Side chains of a small binder against a Nocardioides redoxin

A tryptophan in a surface loop was the landmark of this site on the target, a redoxin family protein from Nocardioides. The binder was a helical protein of 66 residues. Every structure described here, and every gain, loss or lack of change in binding, was a computational estimate rather than a measurement.

Target sequence: MSKRRTLPALIGTAVLLAATACSGSGASEAPEDEAPTGLGWVTLDDPKAVELPAGDPIGSRGGVDAAIDTGKPVLLNFWASWCVPCRAEMPLLADVAERDDVEVVGVSLDQFEDKAVEFLDETEADYPSWRDPDMELMASYAPAVSPNRLPATVLIVDGEVVAAHPGEFTSAEDLSAERLRELAG

Starting binder: MLDLSKYSESEQIQIKNLEDQYEQAKKLPKKERKKKAKNLVKLFKLMPSSVVQEYAEELAEELEKN

A model of the two together, with the target as the first chain:
Amino acid sequence: MSKRRTLPALIGTAVLLAATACSGSGASEAPEDEAPTGLGWVTLDDPKAVELPAGDPIGSRGGVDAAIDTGKPVLLNFWASWCVPCRAEMPLLADVAERDDVEVVGVSLDQFEDKAVEFLDETEADYPSWRDPDMELMASYAPAVSPNRLPATVLIVDGEVVAAHPGEFTSAEDLSAERLRELAG
Amino acid sequence: MLDLSKYSESEQIQIKNLEDQYEQAKKLPKKERKKKAKNLVKLFKLMPSSVVQEYAEELAEELEKN
């Protein structure tokens, strides 16, 4: 009994950091983390060299000719099919994937491919995703990728992580060409 | 099986997905089930919900039995 907990519905966020925190008691919004709101990116003092996913992307997304253009910044997004905020941000990432200034790449942590493919079909993501069911790729991105939250996104420039964004993107401005250029240095 | 009516809509999605992965893992040979059990716990530790994390641990223990 005492260890049994019913998870409460999320209380609305009380404070937004990018502006006057006007989501007061009436908004019922869960408190934002103390990181900057809307820009939620954390830049790395020491960029971390990483490897990109290899092999064929999952399902029919990206086809057999899908290749990550490492001549561009790479926006790499870790996700899982059960992750509601991962689904919520997919439209923003899909819009970014249509641009020519950045390469968008997904990485599924699902243990079974059918769950990952089902998610991709439902979200109609038009950018390629790869699988990381043993979470070895994600672990190699530590500490840039926090082990306690999905979605998790990194900006990779010349094979190095220069910035990380824990959690959901909620604004297209966080992903603008101007913003990504600033993060890339 | 958890009583889903006590959980948020987001938690219900997570629980159903976890149970589906558990059922798929049960069909695997014992060695592969143990690997999937460890990975399920790691995957669901990426959630803020302690209830879903505890449930994943319980299902992982069931996968590792026999």
């Amino acid at each position: 009994m005492s260890k049994r907990r019913t998870l409460p519905a999320l209380i609305g966020t009380a404070v937004l950091l990018a502006a006057t925190a006007c989501s007061g008691s009436g908004a019922s919004e869960a408190p934002e983390d103390e990181a900057p709101t809307g820009l939620g990116w954390v830049t790395l003092d020491d960029p971390k060299a990483v490897e990109l996913p290899a092999g064929d992307p999952i399902g029919s997304r990206g086809g057999v000719d899908a290749a990550i253009d490492t001549g561009k910044p790479v926006l790499l997004n870790f996700w899982a099919s059960w992750c509601v905020p991962c689904r919520a941000e997919m439209p923003l990432l899909a819009d970014v994937a249509e641009r020519d200034d950045v390469e968008v790449v997904g990485v599924s942590l699902d243990q079974f491919e059918d769950k990952a493919v089902e998610f991709l079909d439902e979200t109609e993501a038009d950018y390629p995703s790869w699988r990381d069911p043993d979470m070895e790729l994600m672990a190699s991105y530590a500490p840039a990728v926090s082990p306690n939250r999905l979605p998790a996104t990194v900006l990779i420039v010349d094979g190095e992580v220069v910035a990380a964004h824990p959690g959901e993107f909620t604004s297209a401005e966080d992903l603008s060409a101007e913003r990504l250029r600033e993060l890339a240095g | 099986m958890l009583d889903l009516s006590k959980y948020s809509e987001s938690e219900q999605i997570q629980i159903k997905n976890l149970e589906d992965q558990y059922e798929q893992a049960k069909k695997l040979p014992k060695k592969e089930r143990k690997k999937k059990a460890k990975n399920l716990v790691k995957l669901f530790k990426l959630m803020p919900s302690s209830v879903v994390q505890e449930y994943a641990e319980e299902l992982a223990e069931e996968l590792e039995k026999n």

The binder laid its first two helices across the target's Trp82, Gln111 and Phe112, and reached over to Asp134 and Met135. Each mutant was made from the best design so far, the reference, and compared with it.

In the starting binder, phenylalanine in place of Lys42 and glutamine in place of Leu43 boosted predicted binding. Both sat in helix 2. The lysine had touched only the target's Met135, whereas the ring also covered Pro147 and Asn148. Gln43 kept the leucine's packing on target Trp82 and Met135 and traded packing on Leu109 for a hydrogen bond to its backbone. The pose shifted, and either substitution could have supplied the gain. This mutant became the reference.

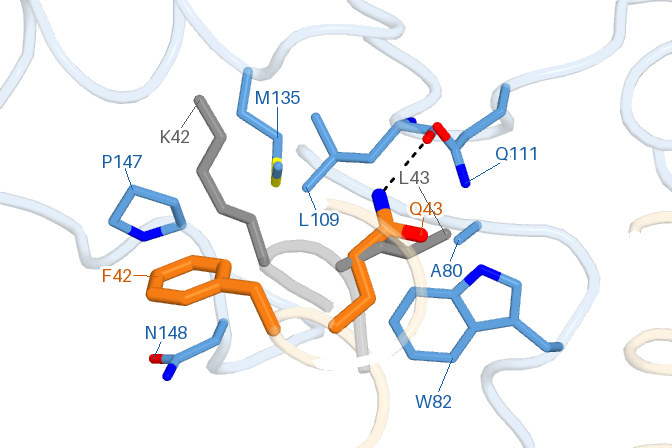
Phenylalanine for Lys42 and glutamine for Leu43, with old side chains gray, new ones orange and target residues, including Trp82, Leu109, Met135 and Pro147, blue. These views use one predicted model apiece and draw its polar contacts as dashes; the description keeps to bonds found in a majority of the models.

What tryptophan in place of Lys36 did to modelled binding was reduce it. The indole still lay against the target's Gln111 and Phe112, but the lysine's hydrogen bond to the Gln111 backbone was gone, and binder Phe42 came off target Pro147. A rigid ring probably fitted this part of helix 2 less well than a flexible chain.

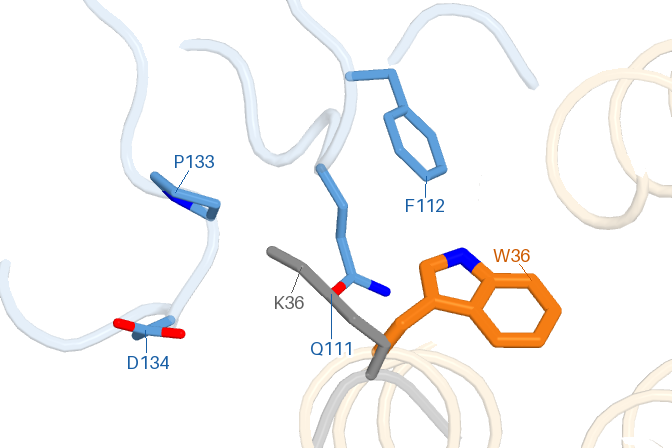
Tryptophan for Lys36 beside target Gln111 and Phe112.

Predicted binding with glutamine in place of Met47 was stronger. Both side chains, in the loop after helix 2, rested on the target's Trp82, so the contacts did not explain the gain. An amide may simply have suited a partly exposed position. Gln47 was carried forward.

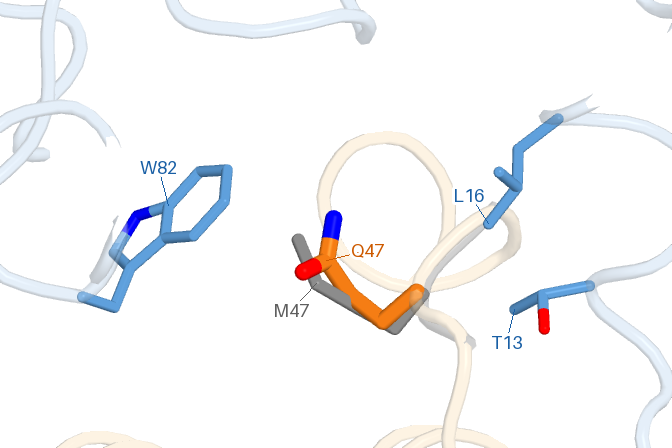
Glutamine for Met47 near target Trp82, with the old binder laid onto the new pose.

With aspartate in place of Glu54, the binder was predicted to bind much like the reference. Neither acid, out in helix 3, made a lasting contact with the target, and Glu54 stayed.

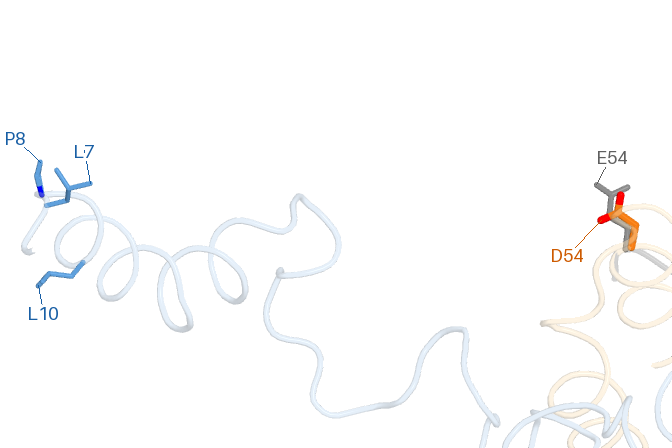
Aspartate for Glu54, with target Leu7, Pro8 and Leu10.

The form with tyrosine in place of Lys35, arginine in place of Lys36 and tryptophan in place of Tyr55 gripped the target far less tightly in the model. Tyr35 still touched the target's Asp134 but could not form the lysine's salt bridge. Arg36 took up a bridge to that aspartate, while binder Asn39 lost its hydrogen bond to it. Position 55 made no steady contact either way. Rearranging the partners of Asp134 may have been costly, though no single substitution could be blamed.

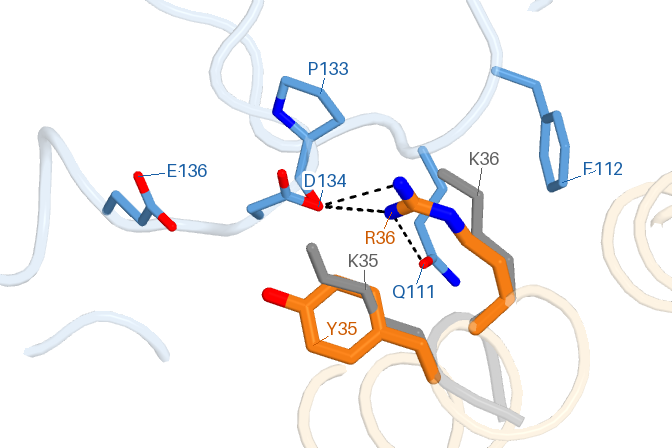
Tyrosine for Lys35 and arginine for Lys36, near target Gln111, Phe112 and Asp134.

Modelling suggested that, with tryptophans in place of Asp20, Gln47 and Ser50, the binder lost much of its affinity. No reliable pose emerged. In the reference, Asp20 had lain against the target's Lys115 and Gln47 against Trp82, with Ser50 free of the target. So much added bulk could have disturbed either the interface or the fold.

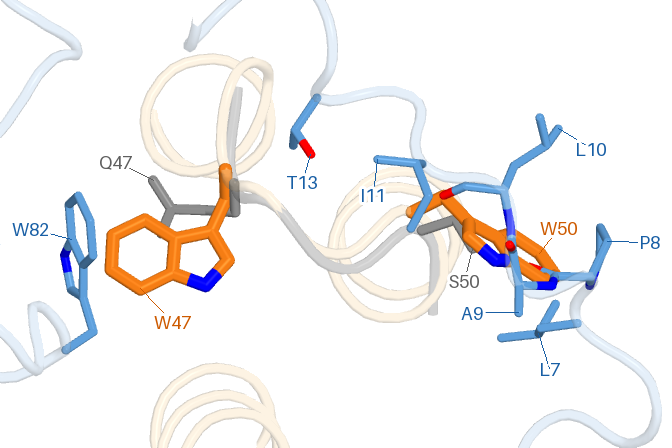
Tryptophans for Gln47 and Ser50, laid onto the earlier pose, with target Trp82 and residues including Leu10 and Ile11.

In this binder, phenylalanine in place of Lys45 reduced predicted binding. At the end of helix 2, the ring only grazed the target's Asn148, as the lysine had, and the pose moved. Presumably a soluble side chain had been exchanged for a greasy one with nothing to bury itself against.

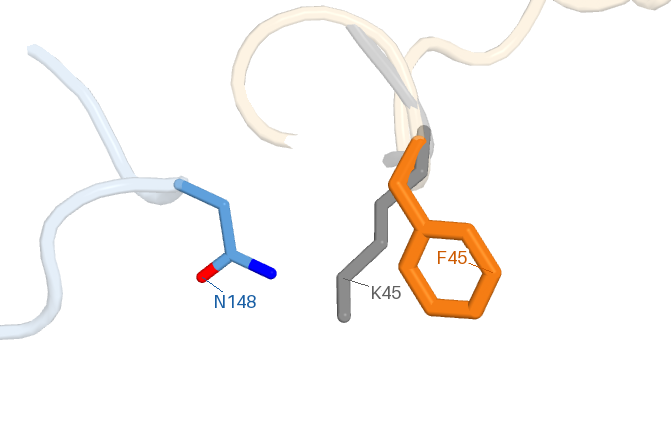
Phenylalanine for Lys45 beside target Asn148.

The effect of glutamate in place of Ser5 and lysine in place of Glu64 was to lower computed binding. Neither position held a contact with the target, before or after. Yet the pose shifted, binder Gln21 and Lys36 each lost a hydrogen bond to target Gln111, and binder Phe42 left Asn148. How such remote substitutions did this was unclear.

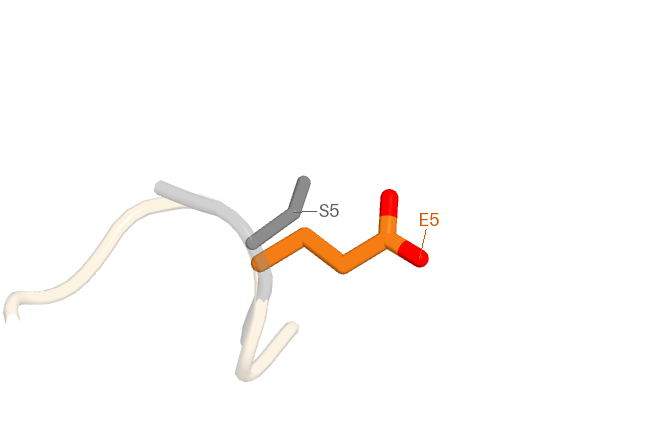
Glutamate for Ser5, with the old binder laid onto the new pose and no target residue close enough to draw.

Expected binding with glutamine in place of Ala25, glutamate in place of Leu28 and methionine in place of Phe44 was much weaker. Positions 25 and 28 still met the target's Phe112, and position 44 still met Trp82, but the binder moved and lost hydrogen bonds to target Gln111. Polar groups were probably poor company for the Phe112 ring, although losing the aromatic at 44 may have mattered as much.

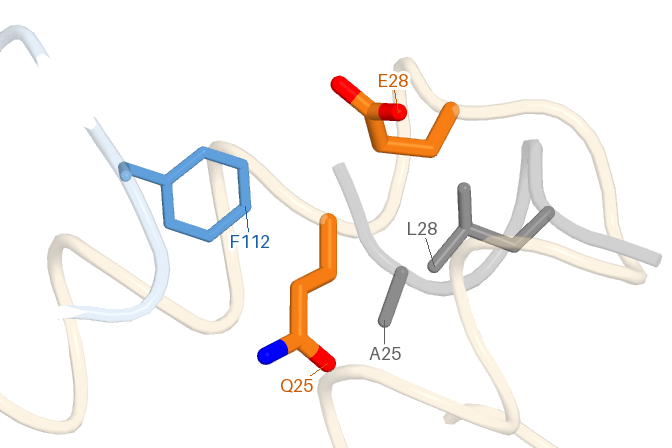
Glutamine for Ala25 and glutamate for Leu28 around target Phe112.

Given glutamate in place of Ser5, threonine in place of Leu46 and lysine in place of Glu62, the design ended up a stronger predicted binder. In the loop after helix 2, Leu46 had merely leaned on the target's Asn148. The threonine kept that contact and added a hydrogen bond to its backbone, while binder Asn39 gave up its bond to Asp134. Positions 5 and 62 stayed clear of the target, making Thr46 the likeliest contributor, though it was never tested alone. All three substitutions entered the reference.

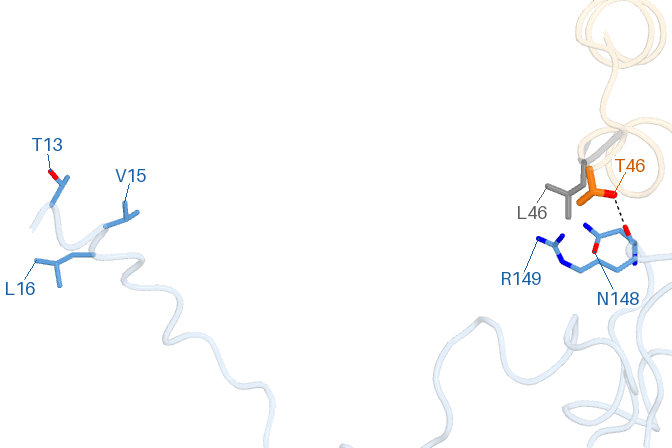
Threonine for Leu46 beside target Asn148 and Arg149.

The form with tyrosine in place of Phe44 held the target far less tightly in the prediction. Both rings packed on the target's Trp82, and the contacts offered no explanation. Since the only addition was a hydroxyl, this helix 2 position may have been too enclosed to accept a polar group.

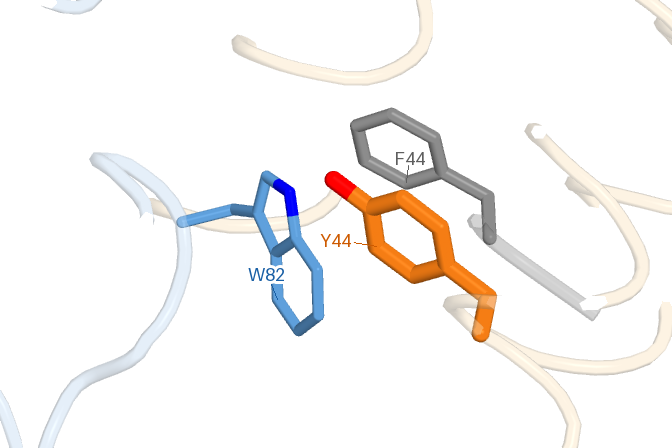
Tyrosine for Phe44 against target Trp82.

Modelling suggested that, with glutamate in place of Lys35 and glutamine in place of Leu40, the binder lost affinity. The salt bridge to the target's Asp134 gave way to an encounter between like charges, and the pose shifted. Position 40 only brushed target Gln111 in either form. Repulsion was the natural reading, but the loss of the leucine could not be separated from it.

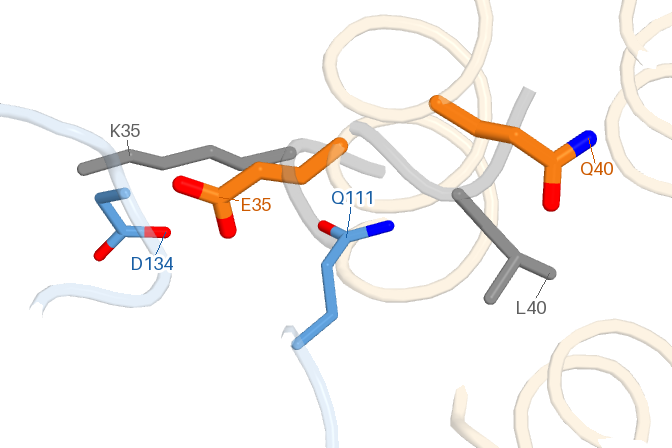
Glutamate for Lys35 and glutamine for Leu40, with target Gln111 and Asp134.

Glutamate in place of Gln24, together with methionine in place of Asn39, sharply reduced predicted binding and left no trustworthy pose. Gln24 in helix 1 had hydrogen-bonded to the target's Asp114, and Asn39 in helix 2 to Gln111. An acid would be expected to repel the aspartate, and methionine had no amide to offer the glutamine.

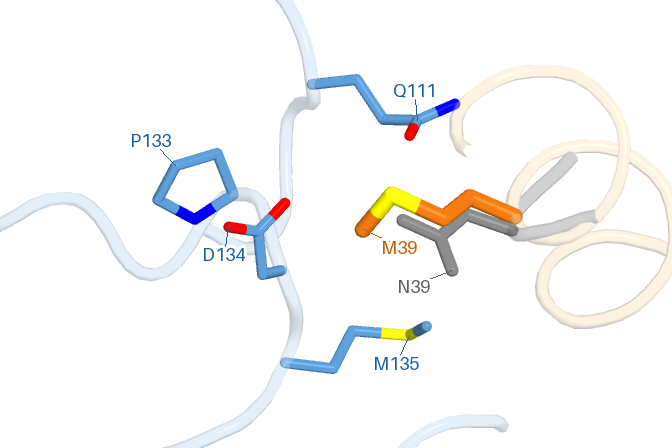
Methionine for Asn39, laid onto the earlier pose, near target Gln111, Asp134 and Met135.

What leucine in place of Gln21 and histidine in place of Gln24 did to modelled binding was cut it severely. The complex could not be placed with confidence. These helix 1 glutamines had both packed on the target's Phe112 while hydrogen-bonding to Gln111 and Asp114 respectively. Leucine could manage only the packing, and histidine may have lacked the reach.

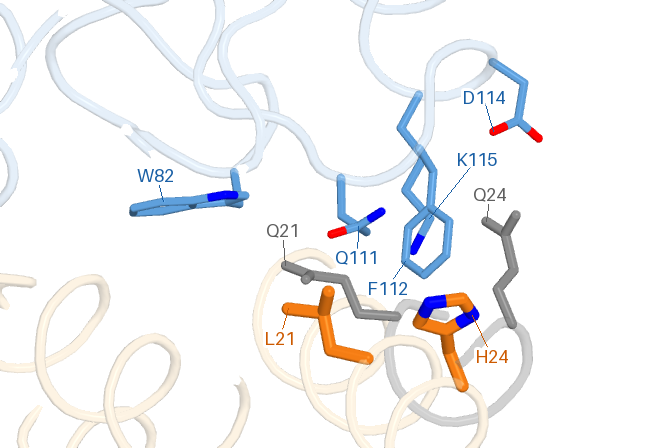
Leucine for Gln21 and histidine for Gln24, with target Gln111, Phe112 and Asp114.

Computed binding with arginine in place of Gln14, proline in place of Asn39 and arginine in place of Gln47 was far weaker, with no dependable pose. Gln14 had bonded to the backbone of the target's Trp82, Gln47 had packed on that residue, and Asn39 had held Gln111. Proline within helix 2 was an obvious suspect, since it cannot donate a helical hydrogen bond, but the arginines were not cleared.

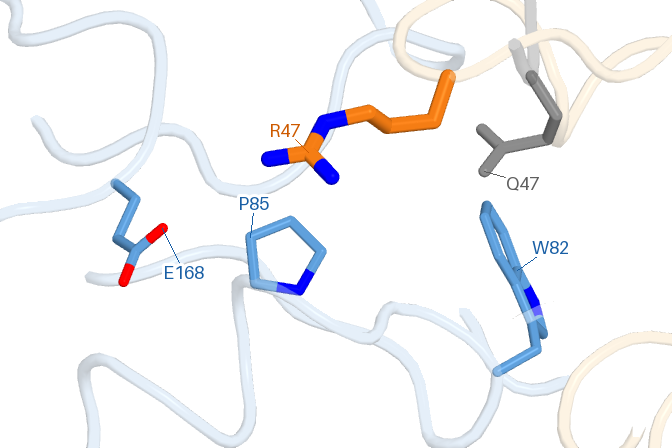
Arginine for Gln47, laid onto the earlier pose, near target Trp82, Pro85 and Glu168.

With lysine in place of Phe42 and methionine in place of Gln47, both returns to the starting residues, the design became a much weaker predicted binder. Lys42 retained only the target's Met135, giving up Pro147 and Asn148, and Met47 scarcely reached Trp82. Binder Gln14 also lost its bond to the Trp82 backbone. This agreed with the earlier benefit of Gln47 and was consistent with a role for Phe42, without isolating it.

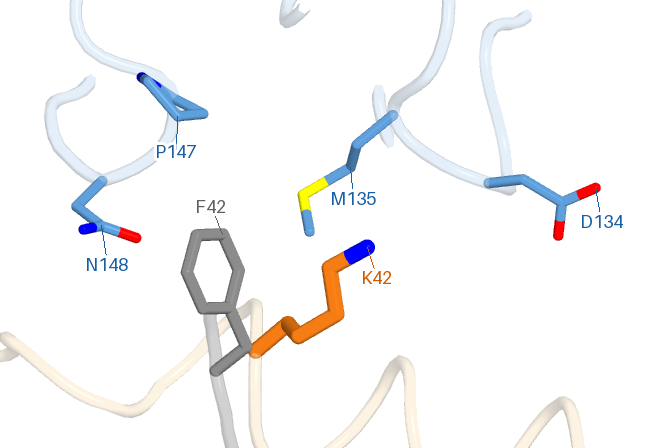
Lysine for Phe42, with target Met135, Pro147 and Asn148.

The form with methionine in place of Asn17, arginine in place of Lys35 and alanine in place of Leu40 was predicted to grip far less tightly, and its pose was uncertain. Asn17 in helix 1 had hydrogen-bonded to the target's Ser81 while resting on Trp82, a dual role methionine could hardly fill. Arginine preserved the charge that had faced target Asp134, but alanine may have hollowed out the binder's own packing. The blame could not be divided.

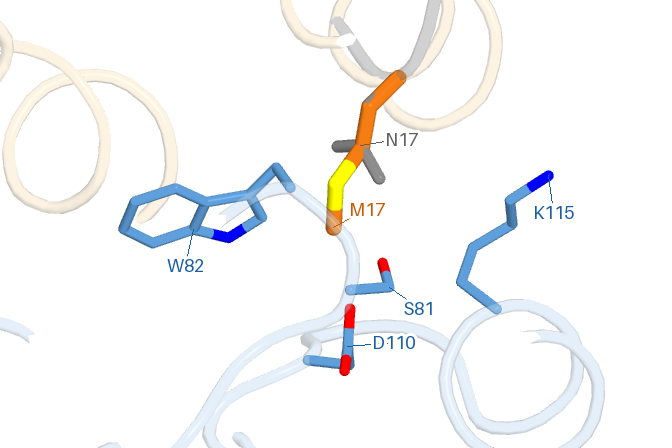
Methionine for Asn17, laid onto the earlier pose, near target Ser81 and Trp82.

The best design overall carried Glu5, Phe42, Gln43, Thr46, Gln47 and Lys62. It was predicted to bind far better than the starting binder, with a confidently modelled interface.

Final binder: MLDLEKYSESEQIQIKNLEDQYEQAKKLPKKERKKKAKNLVFQFKTQPSSVVQEYAEELAEKLEKN

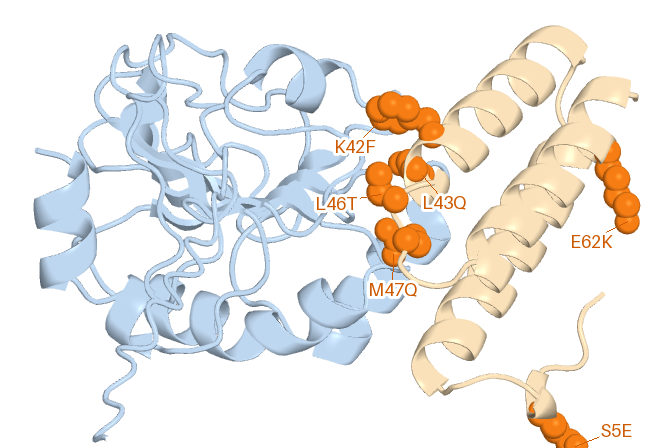
The final complex, with the target pale blue, the binder pale orange and side chains that differ from the start as orange spheres.

Taken together, the predictions favored nonpolar packing on the target's aromatic residues, ringed by neutral hydrogen-bonding side chains. Around target Trp82, the clearest preferences, each tested alone, were phenylalanine over tyrosine at binder position 44 and glutamine over methionine at 47, with amides at 14, 17 and 43 completing the setting. Around target Gln111 and Phe112, the favored binder kept a flexible Lys36, nonpolar Ala25 and Leu28, and amides at 21, 24 and 39. Further along, it offered Lys35 to target Asp134, Phe42 to Met135 and Pro147, and the small, polar Thr46 to the Asn148 backbone. Apart from positions 36, 44 and 47, these preferences rested on combined substitutions and were less certain.

The predictions disfavored large rings at binder positions 36 and 45 and a hydroxyl on the ring at 44. More tentatively, they argued against acids facing target Asp114 or Asp134, polar side chains at 25 and 28, proline in helix 2, and replacing the interface amides with purely hydrophobic residues.